A cysteine, the only one in the binding site, sat on an exposed strand of the target, beside a helix bearing both hydrophobic and charged side chains. The target was a D-arabinono-1,4-lactone oxidase C-terminal domain-containing protein from the Terrabacteria group, and its partner was a 90-residue minibinder. Every structure and every rise or fall in binding described here came from computation, and none was checked by experiment.

Target sequence: MHFYESEWSVPLDSLVPAVREINAFARTLGKPVTFPIEVRCAAADDIPLSTANGSDRGYIAAHVFWGTPYDEYFSGLWSIVREFEGRPHWGKVHAETAETLAPRYPEWDRFQSARCRADSEGRFTNSYLDRVLGPVG

Starting binder sequence: QFEIESKDKESSRLIKLARKYAESDDDLEVIEISRDGRIAVVVLKDKDGSSTKEDILIFRKVSDGAYKFLDVLILDEGSPIIRFEFVPKQ

In silico complex, binder last:
């Protein structure tokens, strides 16, 4: 059994307010959310572009069975976590772009400068990276 | 031995503190979620384990042996659309 997954971190102080809003939103859906949302916490780290760079974070992970429409559920979830400066897990489902991600990461510019130096000719990119990081240069 | 006893004393202090924020006499369990020890989570579990409801108390360490209550996550009985499971970081 496979799932679509969307996982987000929010500042730790925002975890409970965010979960409360998600619960209230989920009660407005026409079909019930049948899988539990997973919650966890992690201490801050110093890895650029990590979901916990610079602050302690709470994590919220939602799941939908593969083949089940997720647009209404995930779109509402995304709107809520964005209000709390959410950072998506880049390997899971999200619709963020470089423009929406950049202000959420304290070391965005530092990372992009290193990326530009390491790949000045844009040889190590793909359509996903172009969306979430923008083109090199 | 001293490091082991120090952690037991710290957990006991955390349980005593968490009791102030628990609304029932349910059992409390410290779940350490951060290798750095800066975030502590205490779970209220039903004494007989018959309920799927678990309240989660979140604390931040402010100094050695001192925790500050951050917040509580209460899971509603009978909400068919949200059941949050707390998964400690591995």
């Amino acid at each position: 059994m496979h799932f679509y997954e969307s996982e987000w971190s929010v500042p730790l102080d925002s975890l409970v307010p965010a979960v409360r809003e998600i619960n209230a939103f989920a009660r407005t859906l026409g079909k019930p959310v049948t899988f539990p949302i997973e919650v966890r916490c992690a201490a801050a780290d110093d890895i650029p572009l990590s979901t916990a760079n610079g602050s302690d974070r709470g994590y919220i992970a939602a799941h939908v069975f593969w083949g089940t429409p997720y647009d209404e559920y995930f779109s509402g979830l995304w709107s809520i976590v964005r209000e709390f400066e959410g950072r998506p897990h880049w390997g899971k489902v999200h619709a963020e772009t470089a423009e929406t991600l950049a202000p959420r990461y304290p070391e965005w510019d530092r990372f992009q400068s290193a990326r530009c130096r390491a790949d000045s000719e844009g040889r190590f990119t793909n359509s996903y990276l172009d969306r979430v990081l923008g083109p090199v240069g | 031995q001293f490091e082991i006893e120090s952690k037991d004393k710290e957990s006991s202090r955390l349980i005593k503190l968490a009791r102030k924020y628990a609304e029932s006499d349910d059992d409390l369990e410290v779940i350490e979620i951060s290798r750095d020890g800066r975030i502590a989570v205490v779970v209220l579990k039903d004494k007989d384990g018959s309920s799927t409801k678990e309240d989660i108390l979140i604390f931040r360490k402010v100094s050695d042996g001192a925790y500050k209550f951050l917040d509580v996550l209460i899971l509603d009985e009978g909400s068919p659309i949200i059941r949050f499971e707390f998964v400690p970081k591995q």

At the start, the binder's fifth strand and the loop after it formed backbone hydrogen bonds with target I37 and V39. Binder I39 lay against the cysteine, C41, while binder R60 formed salt bridges with target D13 and D56, and binder D76 with target R27. Each trial made one or more swaps in the parent sequence, meaning the best binder found up to that point.

Trial 1 combined E32S, S34A, L57V and P80F, which together were expected to leave affinity about the same. The first three positions, in binder strands 1 and 3, had little or no contact with the target. In the loop before strand 5, the new phenylalanine reached target N23, A26 and I37, but its neighbours I81 and I82 let go of A26. Gains and losses may have cancelled, and the parent sequence was retained.

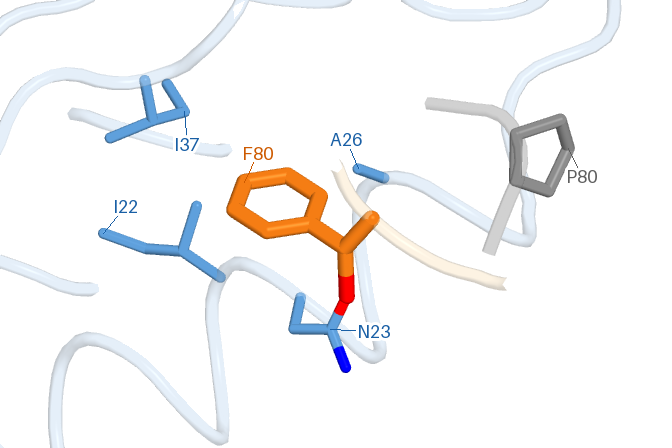
P80F is overlaid on the new pose near target I22, N23, A26 and I37, with the old side chain gray, the new one orange and target residues blue. Each close-up shows one of several predicted models, with close polar atoms joined by dashes; the text follows the consensus of the predictions, so the two can differ.

Trial 2 brought I39M, I58V, I74P and I81N, a set expected to enhance affinity. The binder shifted on the target. In strand 2, M39 kept only target L12 and C41 from the isoleucine's wider set of partners, and in strand 3, V58 settled against target V16. P74 in strand 4 gained a backbone hydrogen bond to target N23. Loop residue 81 left target A26, R27 and V33 to lie against P36 and pair its backbone with I37. Extended strand pairing was a plausible benefit, though no swap could be credited alone. All four entered the parent sequence.

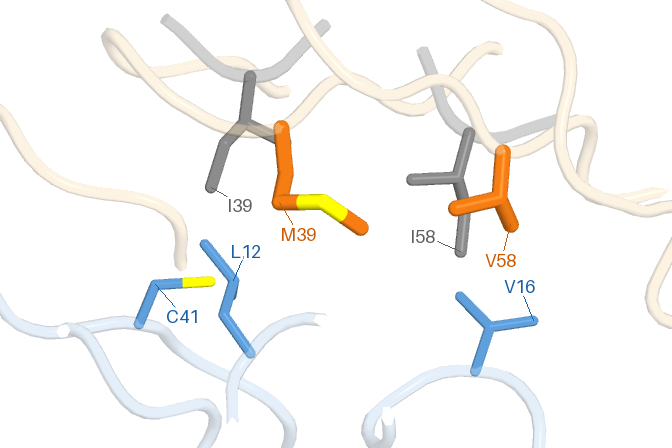
I39M and I58V are overlaid on the new pose beside target L12, V16 and C41.

In trial 3, R83I was expected to make no real difference to affinity. This strand 5 position lost its salt bridge with target E38, gained contact with P36 and kept its backbone hydrogen bonds to I37 and V39. Isoleucine suits a strand, and its packing may have offset the lost charge pair. The swap was not adopted.

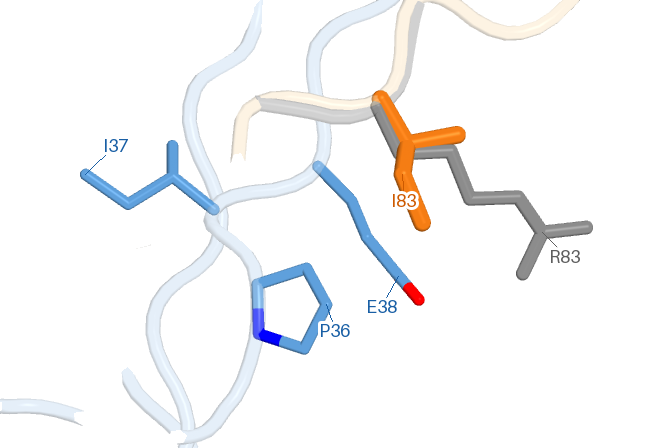
R83I is shown with target P36, I37 and E38.

Trial 4, D36N, was expected to reduce affinity sharply. The loop aspartate had only grazed target C41, yet with asparagine the binder could not be placed reliably on the target. So slight a contact did not explain the result, and D36 stayed.

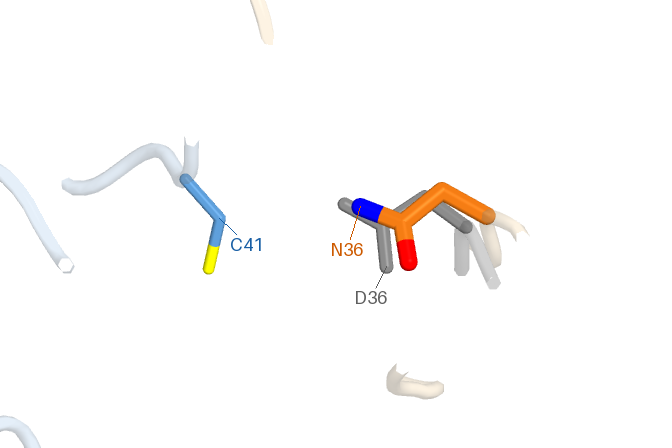
D36N is superimposed on the parent's pose next to target C41.

Trial 5 tested N81F, which was expected to reduce affinity. The phenylalanine lay against target R27 and P32, giving up the asparagine's contact with P36 and backbone pairing with I37. Binder P74 also lost its hydrogen bond to target N23. Like the original isoleucine, this hydrophobic side chain seemed to draw the loop away from the target strand. The parent sequence kept N81.

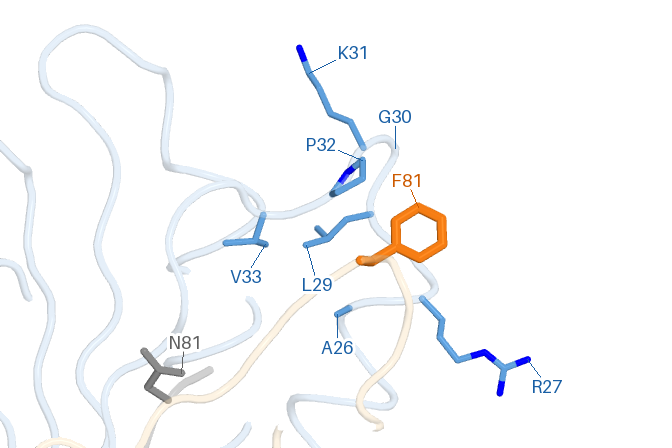
N81F is overlaid on the new pose among target residues including A26, R27, P32 and V33.

The swap in trial 6, S79R, was expected to reduce affinity greatly. The loop serine had rested against target R27 and formed a hydrogen bond with it, whereas the variant had no dependable binding arrangement. A long, positive side chain beside a target arginine probably brought both crowding and repulsion, and it was discarded.

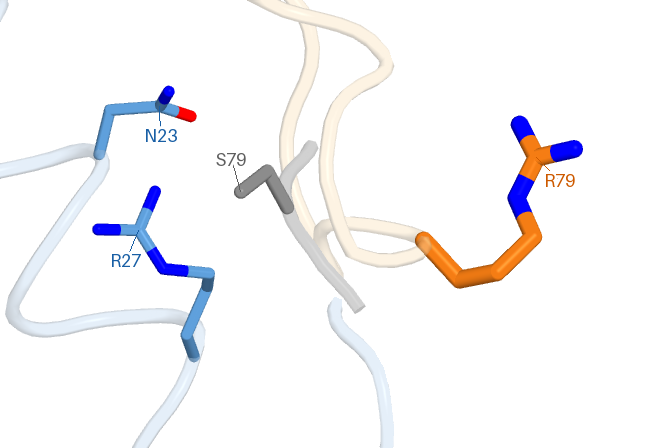
S79R is superimposed on the parent's pose with target N23 and R27.

Trial 7 introduced R38F and was expected to reduce affinity by a wide margin. In the loop before strand 2, the arginine had touched target L12, A43 and D56. No convincing complex emerged with phenylalanine, perhaps because a rigid ring could not fit where a flexible chain had lain. The parent sequence was unchanged.

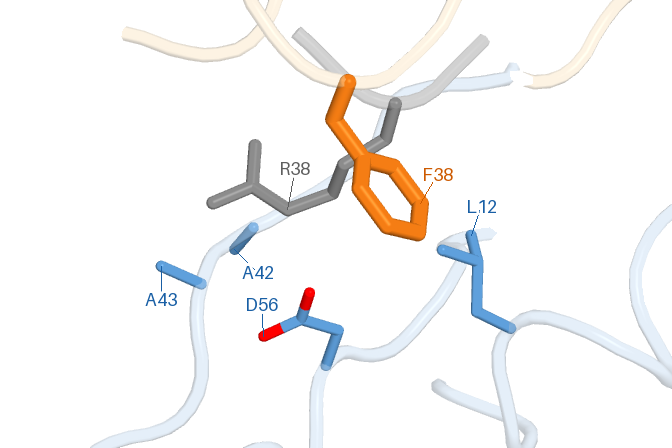
R38F is superimposed on the parent's pose near target L12, A42, A43 and D56.

Trial 8 joined P74I, E77P, R83I and E85D, and the combination was expected to reduce affinity severely. In the parent sequence, P74 had bonded to target N23, E77 had brushed target R27, and R83 and E85 had paired with the target strand. The variant's placement was too uncertain to assign new contacts. Since R83I alone had been tolerated, suspicion fell on the other swaps or their combination, especially as moving a proline can reshape a loop. None was kept.

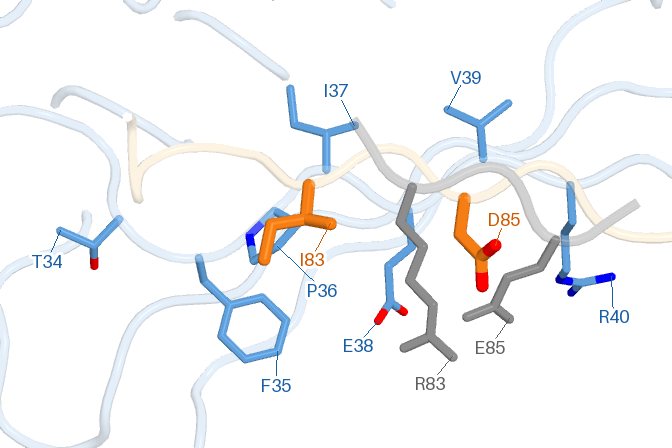
R83I and E85D are superimposed on the parent's pose along target T34 to R40.

With E54K, trial 9 was expected to enhance affinity. Neither side chain at this strand 3 position made lasting contact with the target, although binder S79 gained a hydrogen bond to target N23. The charge reversal may have acted through the binder's own fold or through longer-range electrostatics, but the contacts left the cause open. K54 joined the parent sequence.

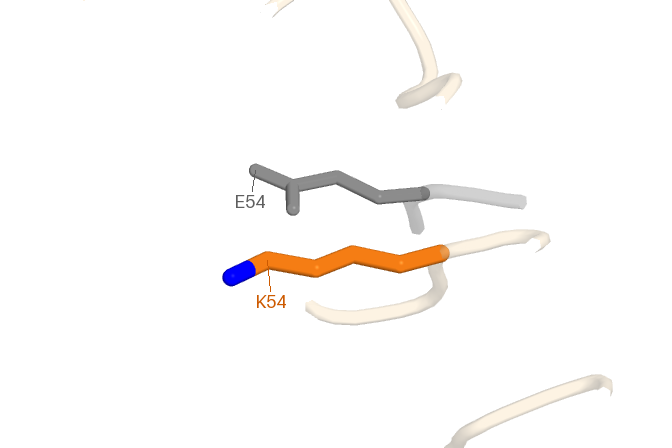
E54K is shown with no target residue close enough to draw.

Trial 10 made the swap I82V, expected to reduce affinity. Both side chains met target V19 from strand 5. Elsewhere, binder M39 gained target L15 and binder R38 lost target L12. Valine is one carbon smaller and probably filled the space beside the target helix less well, so I82 remained.

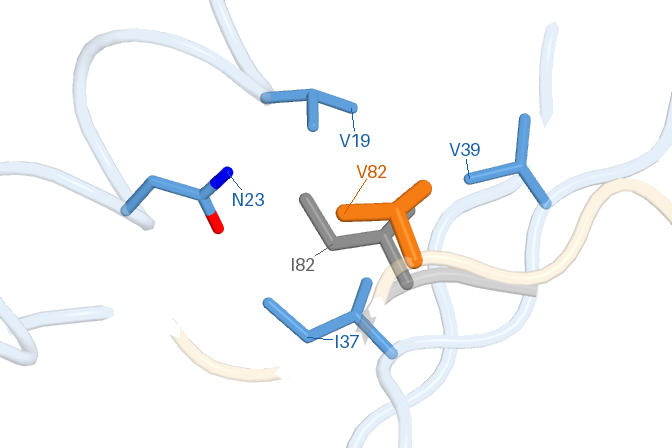
I82V is shown among target V19, N23, I37 and V39.

Together, L75Y, D76A, P80L and R83N in trial 11 were expected to reduce affinity. L80 kept the proline's contacts with target A26, V33 and I37 and added I22 and N23, while N83 preserved the strand pairing. However, Y75 found no stable partner, A76 could not form the salt bridge with target R27, and binder S79 lost its bond to N23. These polar losses may have outweighed the added packing, though the swaps were not tested separately. The set was dropped.

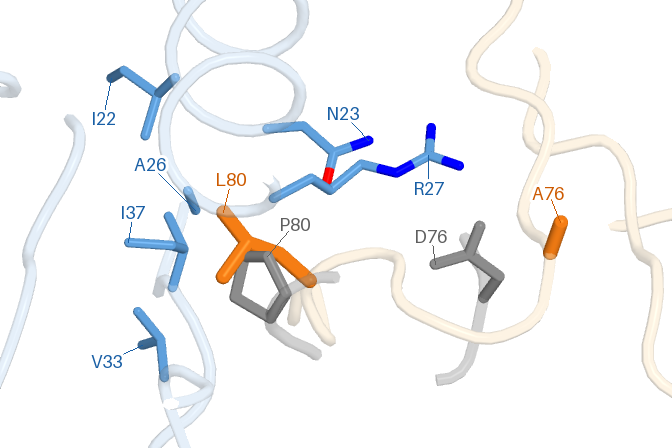
P80L and D76A are shown with target I22, N23, A26, R27, V33 and I37.

D71Y, in trial 12, was expected to reduce affinity steeply. The strand 4 aspartate had lain against target V16 and formed a salt bridge with R20. Tyrosine still touched V16 but reached target L12, bonding to its backbone, and the binder took up a different pose. The charge pair had probably helped to position the binder along the helix, and D71 was retained.

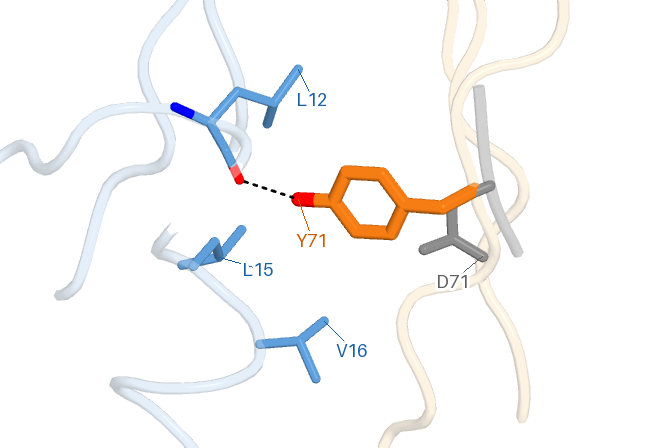
D71Y is overlaid on the new pose beside target L12, L15 and V16.

Trial 13 tested R38L, which was expected to enhance affinity. The arginine had contacted target L12 and A43 and formed a salt bridge with D56. Leucine instead nestled against target C41, A42 and A43, and binder R60 took up the pairing with D56. These small, nonpolar target residues apparently suited a compact aliphatic side chain. Given the result with phenylalanine, shape seemed to matter as well as hydrophobicity. L38 was carried forward.

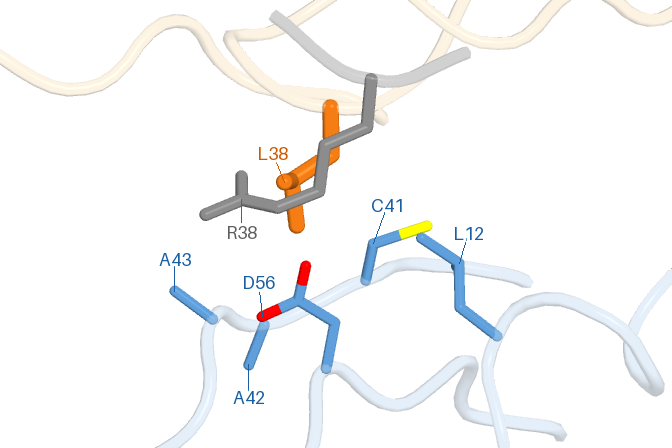
R38L is shown with target L12, C41, A42, A43 and D56.

In trial 14, P80E was expected to reduce affinity. The proline had fitted against target N23, A26, V33 and I37, whereas glutamate merely skimmed P32. The binder shifted, and its D76 and S79 both lost their bonds to target R27. A charge was probably unwelcome on this largely nonpolar patch, and the loop may also have missed proline's stiffness. P80 stayed.

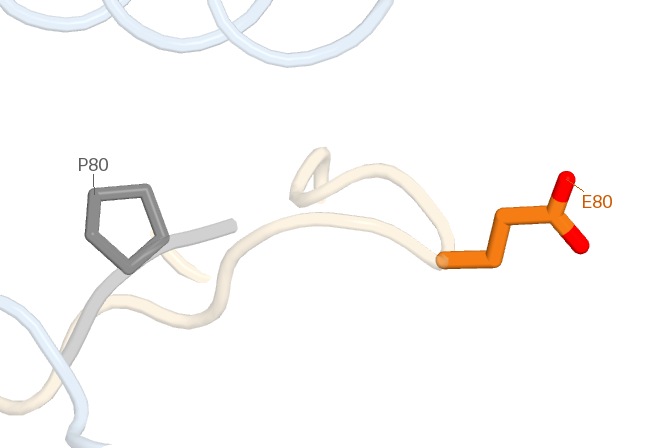
P80E is overlaid on the new pose, with no target residue near enough to draw.

Trial 15 repeated D36N, and this time the swap was expected to enhance affinity. Asparagine, like aspartate, only brushed target C41, while binder I82 gained contact with target N23. Since trial 4, the parent sequence had acquired K54 and L38. The negative charge at position 36 might have become dispensable once the nearby R38 was gone, but the contacts did not establish this. N36 entered the parent sequence.

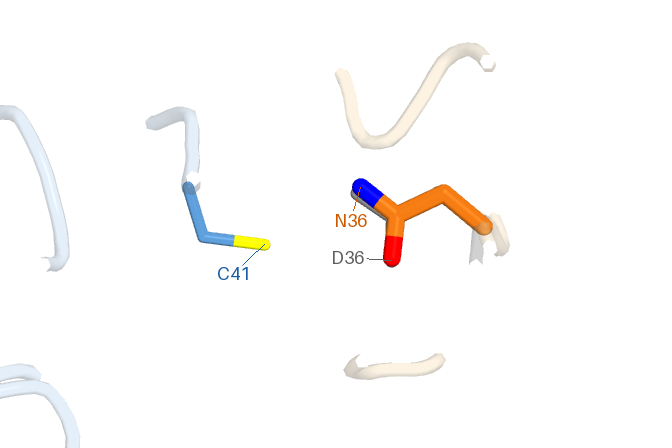
D36N is shown beside target C41.

Trial 16, G37E, was expected to leave affinity essentially unchanged. Neither residue at this loop position engaged the target consistently, and a new contact between binder L38 and target L12 brought no evident benefit. The glycine was kept.

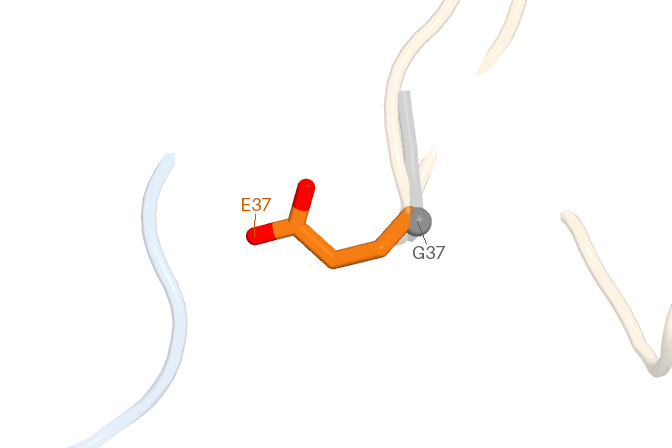
G37E is shown without any target residue in drawing range.

Trial 17 returned to R83I, now expected to reduce affinity. Both residues touched target P36 and paired with I37 and V39, so isoleucine added no partner of its own. Binder M39 gained target L15, but binder P80 lost target N23, and binder I82 lost both V19 and N23. A swap tolerated in an earlier parent sequence seemed here to loosen packing against the helix, and it was set aside.

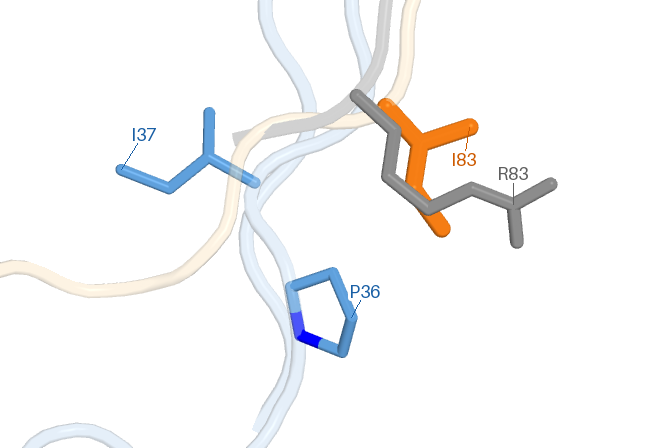
R83I is shown next to target P36 and I37.

The best design was the one from trial 15, carrying D36N, R38L, I39M, E54K, I58V, I74P and I81N. Together these swaps were expected to enhance affinity greatly over the starting binder, and the interface was predicted with confidence.

Final binder sequence: QFEIESKDKESSRLIKLARKYAESDDDLEVIEISRNGLMAVVVLKDKDGSSTKKDILVFRKVSDGAYKFLDVLPLDEGSPNIRFEFVPKQ

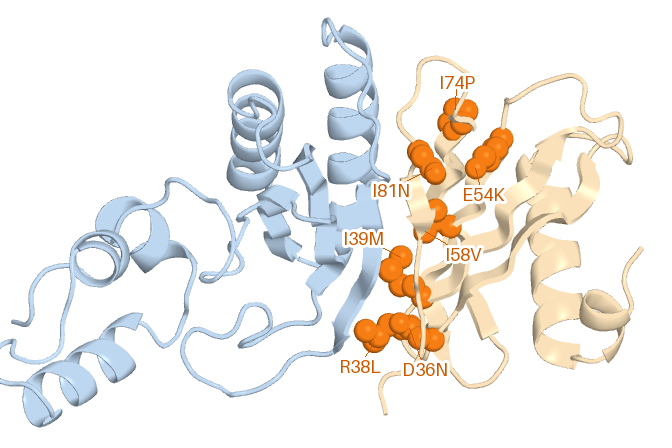
The whole final complex is shown with the target pale blue, the binder pale orange and the side chains that differ from the start as orange spheres.

Overall, the predictions favored a binder whose residues 81, 83 and 85 paired their backbones with target I37 and V39, with asparagine preferred to phenylalanine at 81 and, in the final setting, arginine to isoleucine at 83. Around that pairing they favored well-fitted nonpolar side chains: P80 against target A26 and V33, I82 against target V19, and L38 against target C41 to A43, accompanied by binder M39, F84 and F86. Polar partners completed the interface, with D71 meeting target R20, D76 and a small S79 meeting target R27, and R60 meeting target D13 and D56. The predictions disfavored an aromatic ring at binder position 38 or 71, arginine at 79, glutamate at 80 and the smaller valine at 82. Lysine at 54 and asparagine at 36 were favored despite little or no target contact, the latter only once K54 and L38 were in place.